A tyrosine sits at one end of a strand in a thioesterase from Litoribrevibacter, and a 64-residue minibinder lies alongside, pairing a strand of its own with that backbone. All structures and binding effects here are computed, and experiment might disagree.

Target, possibly one domain of the enzyme: MHIYRTQVTDQDLDHNHHVNNVVYIQWMQNAAEDHGQTAGIIELSDKDNGTWFVREHNIVYKQPAMPGDEVMIETWIENIKGFQSLRKYEIKRTSDQVLLASAYTNWVYVDKDQGKPKKIPAEFKNMFNCPA

Starting binder: SRFLSNFDYELLRERRAGDLILQLYRYEQRGQERYLLLITDEDGYVRGIVIMSDRESAERRFDQ

This is the structural model for those sequences.
């Protein structure tokens, strides 16, 4: 499990002083990139001539984030099957551990030159600590 | 929609499911078509967002 932390800022708020719902997607993307960089996945993907496309994001909002909240995104790879990877997220307020949103992303691994799905290298499971 | 302002969204379909309102949008991002399912409640709160890369998957999700 990877942990990414961020802070709600005024730029994240809409006209009603609520956190804009699309900001949660940016947090998910930042958390996924941070995990991929830290685990060495981005470097290995480049060496394998692979890249990652989002097939689906799915976000369920539970409780609103508030101005000034620190937000913690817990993220992990649930499984890797063929050319697809399922990434899950739990988005929590740090101060009280309240679950603000839960989400997943279905990633597709693609050959950069051909633009077609290709098998995710087996070593990626170990690098993500994905359950067998 | 008032909750969607970062792209030019085209509403394709809308329906009620109990106390929820489901709206399926199409938009373009970096030359690629994308599909967004917006789920709101009767009080106007966003309960869920699903973003998908192909029309057929989006239609199936909308019908669920």

Every mutation is in the binder. Each mutant is made from, and compared with, the best design so far, called the working design.

Problem: Binder Arg61, on the helix, forms a salt bridge with target Glu56. Does R61L leave predicted binding unchanged?

Solution: No, it goes down, and the model finds no reliable pose. Leucine cannot pair with a carboxylate, which may explain the loss. Arg61 stays.

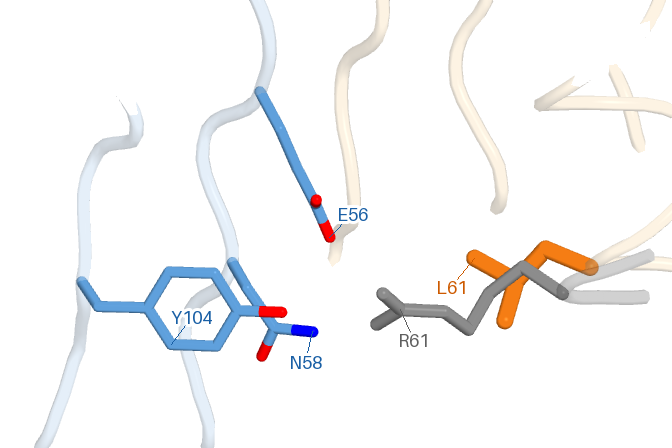
R61L beside target Glu56, Asn58 and Tyr104, with the old side chain gray, the new one orange and target residues blue. Here and below, any dashes link polar atoms that lie close in one sampled model; the discussion ignores those that don't recur across predictions.

Problem: Binder Ile49, on the pairing strand, shares a backbone hydrogen bond with target Ile59 and rests against Ile59 and Tyr61. What would you expect I49H to do?

Solution: Probably weaken binding greatly. The placement becomes uncertain, but a polar ring plausibly suits this greasy patch poorly. Ile49 stays.

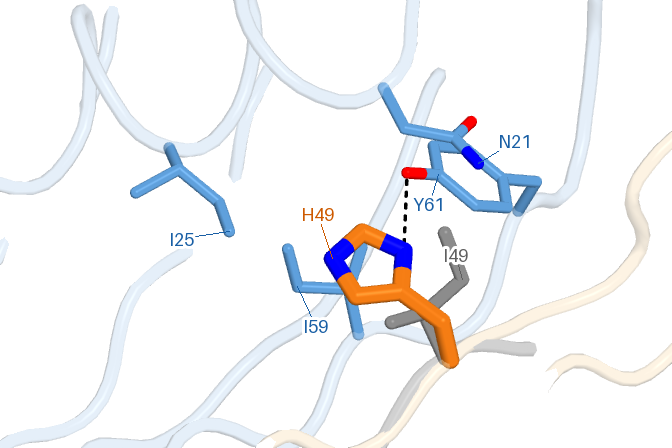
I49H with target Asn21, Ile25, Ile59 and Tyr61.

Problem: Does R61Q, which replaces the binder arginine paired with target Glu56, enhance predicted binding?

Solution: No, it reduces it, again without a dependable pose. Glutamine is polar but neutral, so the arginine's charge may be what is missed. The mutant is dropped.

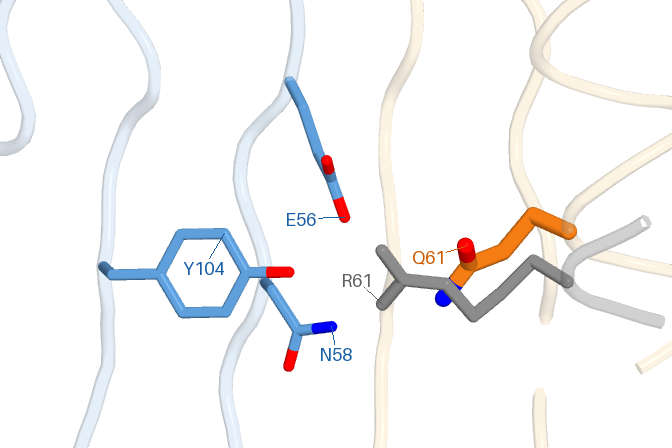
R61Q with target Glu56, Asn58 and Tyr104.

Problem: Binder Gly48, on the pairing strand, only grazes target Ile59, Val60 and Tyr61. Does G48S improve recognition in the model?

Solution: Yes, greatly. The serine hydrogen-bonds to the backbone of target Ile59, probably reinforcing the pairing, and it may also stiffen the strand. G48S enters the working design.

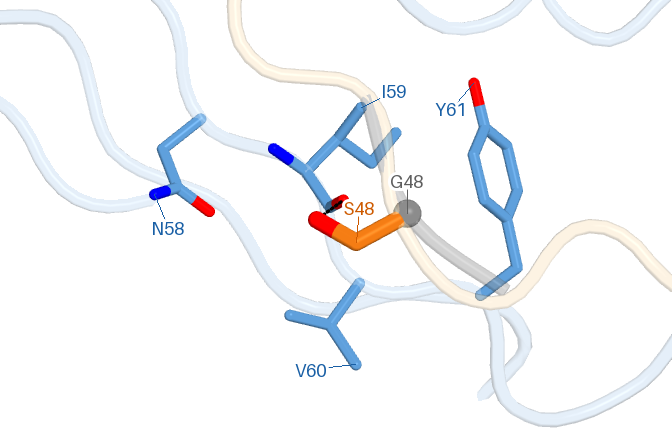
G48S with target Asn58, Ile59, Val60 and Tyr61.

Problem: Binder Phe3, in a loop, brushes target Asn20, Asn21 and Val22. Binder Ile51, on the pairing strand, lies against target Ile25 and His57, bonding to the latter's backbone. Does F3Y+I51F leave predicted binding unchanged?

Solution: No, it falls sharply. Tyr3 still brushes the asparagines and Phe51 keeps the isoleucine's partners, so the contacts offer little explanation and blame cannot be assigned. Neither mutation is kept.

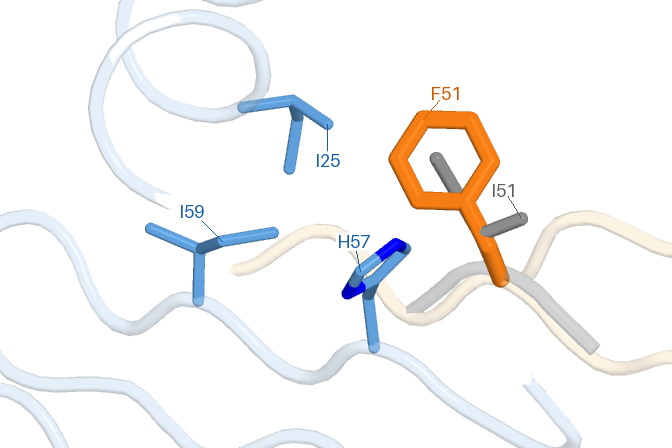
I51F with target Ile25, His57 and Ile59.

Problem: Binder Ile49 now leans on target Tyr61 and pairs with the Ile59 backbone. What would you expect from I49T?

Solution: Probably weaker binding. Threonine keeps both contacts and even adds a hydrogen bond to Tyr61. As with histidine, polarity seems a poor trade for hydrocarbon here, and Ile49 remains.

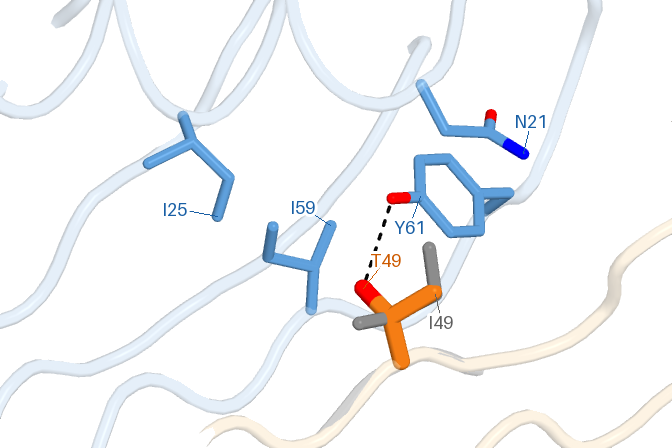
I49T with target Asn21, Ile25, Ile59 and Tyr61.

Problem: Binder Phe3 skims target Asn20 to Val22. On the pairing strand, Arg47 bonds backbone to backbone with target Tyr61, and Val50 touches target Glu56. Does F3L+R47L+V50I enhance predicted binding?

Solution: No, it reduces it greatly. Leu3 has no lasting target contact, Leu47 keeps the backbone bond, and Ile50 reaches target Asn58 as well as Glu56. No single cause emerges, and all three are discarded.

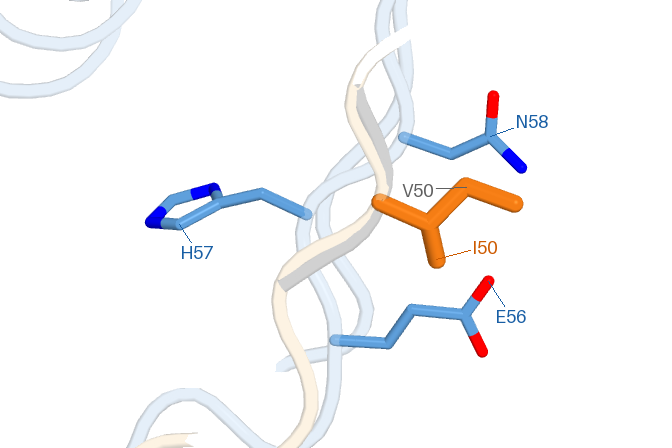
V50I with target Glu56, His57 and Asn58.

Problem: Binder Ser5, in a loop, barely reaches target Asn20, while Gln32, on the third strand, has no regular target partner. Does S5H+Q32F improve modelled recognition?

Solution: Yes, it improves. His5 still only grazes Asn20 and Phe32 finds no consistent partner, although binder Ile49 now meets target Ile25. The pair may subtly reseat the binder. Both join the working design, with neither credited alone.

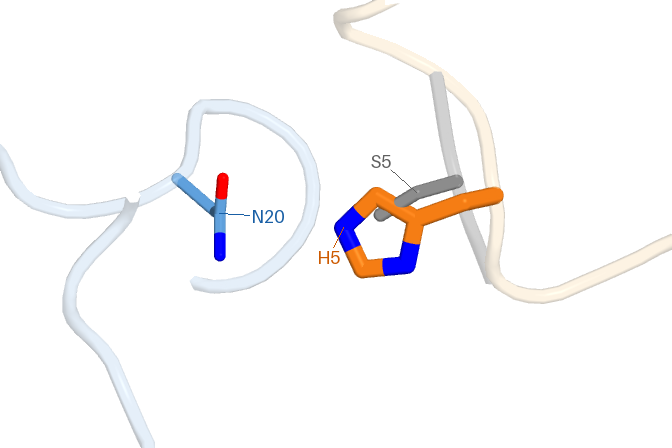
S5H with target Asn20.

Problem: Binder Ser48 bonds to the target Ile59 backbone, and Met52, further along the strand, lies against target Glu56. Does S48M+M52D leave predicted binding unchanged?

Solution: No, it drops steeply. Met48 trades the hydrogen bond for contact with target Val60, and Asp52 puts a negative charge beside Glu56. The lost bond, the repulsion or both could be responsible. The mutant is set aside.

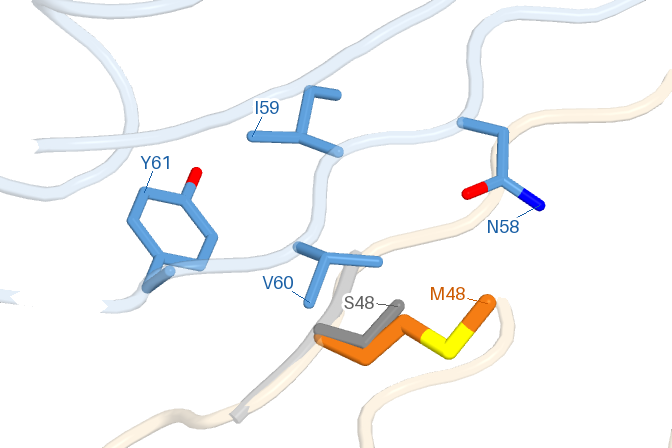
S48M with target Asn58, Ile59, Val60 and Tyr61.

Problem: Binder Ser53, in the loop after the pairing strand, touches target Phe53 and Arg55 and bonds to the Arg55 backbone. What would you expect S53Y to do?

Solution: Probably weaken binding severely. The tyrosine lies against target Val54 and Arg55, but its backbone bond is gone, as is the bond from binder Arg34 to the Val54 backbone. Binder Arg60 also nears the like-charged Arg55. The bulky ring seems to dislodge this end of the interface, so Ser53 stays.

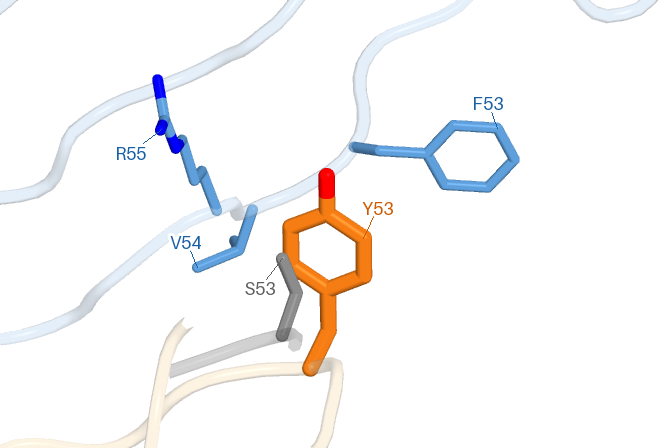
S53Y with target Phe53, Val54 and Arg55.

Problem: Binder Ile51 nestles against target Ile25 and His57 and pairs with the His57 backbone. Does I51F alone enhance predicted binding?

Solution: No, it reduces it greatly. The ring keeps those contacts, but binder Arg34 loses target Val54 and binder Ile49 loses target Ile25. Phenylalanine appears to shift its neighbours, and could account for the earlier result with F3Y+I51F. Ile51 stays.

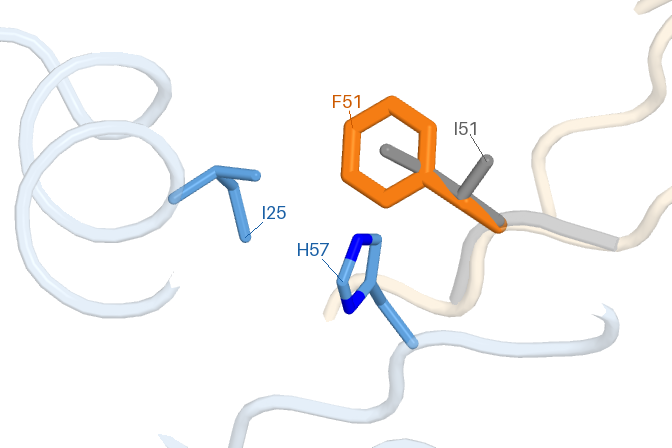
I51F with target Ile25 and His57.

Problem: Binder Asn6, in a loop, touches target Val22, Ile51 sits against target Ile25 and His57, and Arg61 pairs with target Glu56. Does N6S+I51M+R61Q improve predicted recognition?

Solution: No, it worsens. Ser6 leaves Val22, Met51 retains only its backbone bond, and Gln61 replaces the salt bridge with a hydrogen bond. R61Q was unfavorable alone, so the other two effects remain uncertain. None is kept.

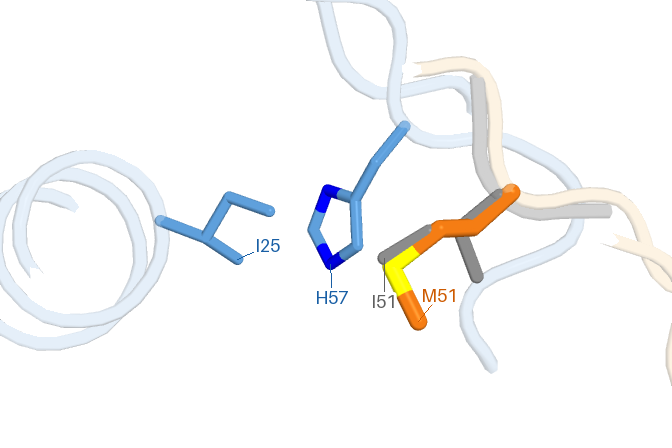
I51M with target Ile25 and His57.

Problem: Binder Phe3 lightly touches target Asn21 and Val22, while Met52 and Arg61 both meet target Glu56. Does F3H+M52F+R61K leave predicted binding unchanged?

Solution: Yes, roughly. His3 and Phe52 keep their predecessors' contacts, Lys61 merely grazes target Asn58, and binder Ile51 loses its side-chain packing. The contacts do not explain this tolerance. Lysine's retained charge may help even without a salt bridge, or the effects may offset. The working design stands.

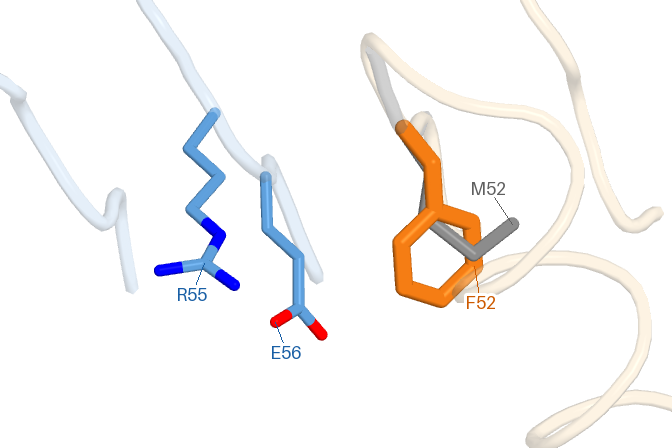
M52F with target Arg55 and Glu56.

Problem: Binder Leu4, in a loop, skims target Val22, Ile49 lies against target Ile25 and Tyr61, and Met52 touches target Glu56. What would you expect from L4R+I49V+M52Y?

Solution: Probably much weaker binding. Arg4 reaches target Asn20 and Tyr52 hydrogen-bonds to Glu56, but the shorter Val49 misses Ile25. Binder Ile51 also loses its packing, and binder Arg34 its bond to target Val54. These losses may outweigh the gains, though no one mutation can be blamed. All are dropped.

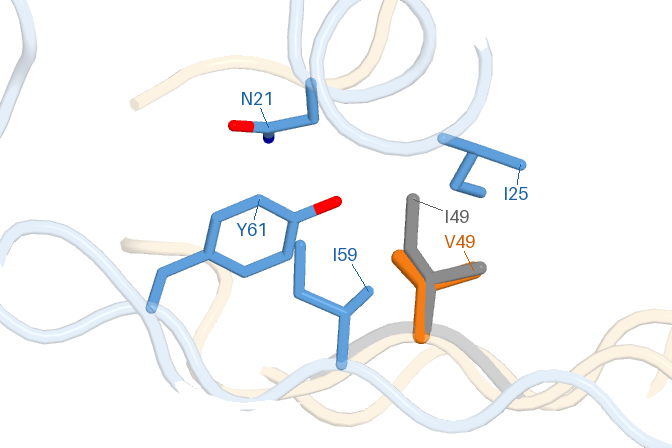
I49V with target Asn21, Ile25, Ile59 and Tyr61.

Problem: Binder Ala17, on the first strand, and Ser57 and Arg60, on the helix, make no persistent target contact. Does A17K+S57D+R60E enhance predicted binding?

Solution: Yes, it does. Asp57 forms a salt bridge with target Arg55, while Lys17 and Glu60 stay clear of the target. A more negative helix plausibly suits that arginine, though the mutations are not tested separately. All three enter the working design.

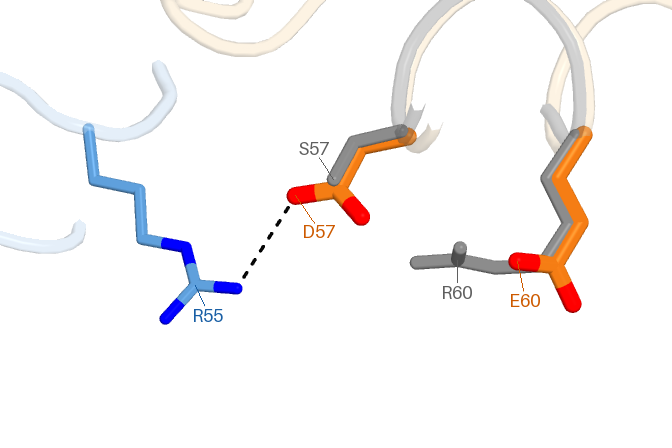
S57D+R60E with target Arg55.

Problem: Binder Ser48 hydrogen-bonds to the target Ile59 backbone. Does S48R improve recognition in the model?

Solution: No, it is about the same. Arginine instead hydrogen-bonds to target Asn58 and lies against Val60, which may make up for the lost bond. Ser48 is retained.

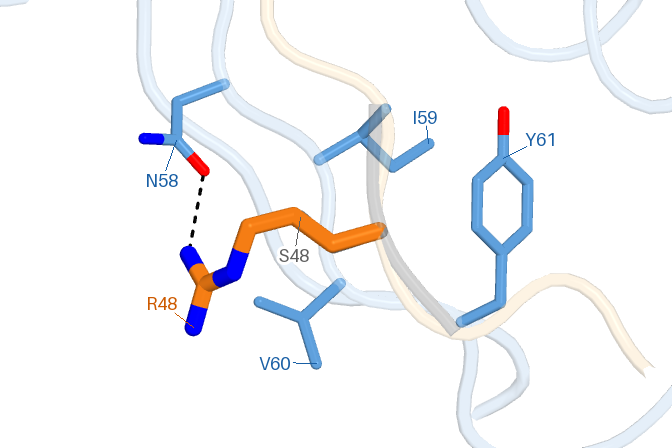
S48R with target Asn58, Ile59, Val60 and Tyr61.

The best design carries S5H+A17K+Q32F+G48S+S57D+R60E and is predicted to bind far better than the start. In its confidently modelled interface, binder His5 now hydrogen-bonds to target Asn20, and binder Phe32 rests on target Phe53.

Final binder: SRFLHNFDYELLRERRKGDLILQLYRYEQRGFERYLLLITDEDGYVRSIVIMSDREDAEERFDQ

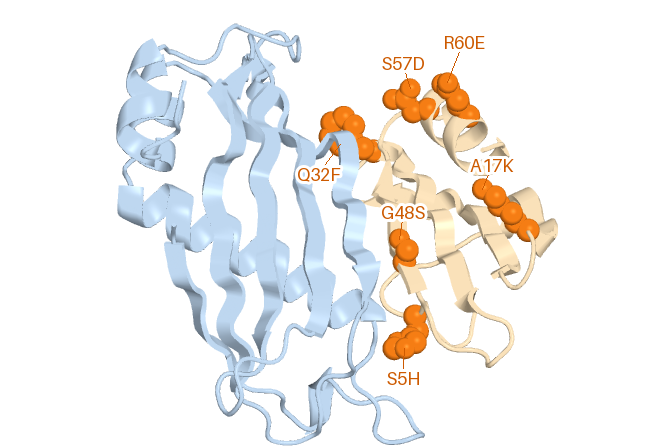
The final complex, with the target pale blue, the binder pale orange and side chains that differ from the start as orange spheres.

For this target, the predictions favor a binder strand whose residues 47, 49, 51 and 53 pair with the backbone of target Tyr61, Ile59, His57 and Arg55, with binder Arg34 holding the target Val54 backbone. They favor isoleucine at binder positions 49 and 51, against target Ile25, Tyr61 and His57, a hydrogen-bonding side chain such as serine or arginine at 48, and a small serine at 53. On the helix they favor complementary charges: Arg61 for target Glu56 and, less certainly, Asp57 for target Arg55.

They disfavor glycine at binder position 48, polar residues at 49, bulky rings at 51 or 53, and neutral replacements at 61. An acid at 52, beside target Glu56, is also suspect, though it appears only in combination.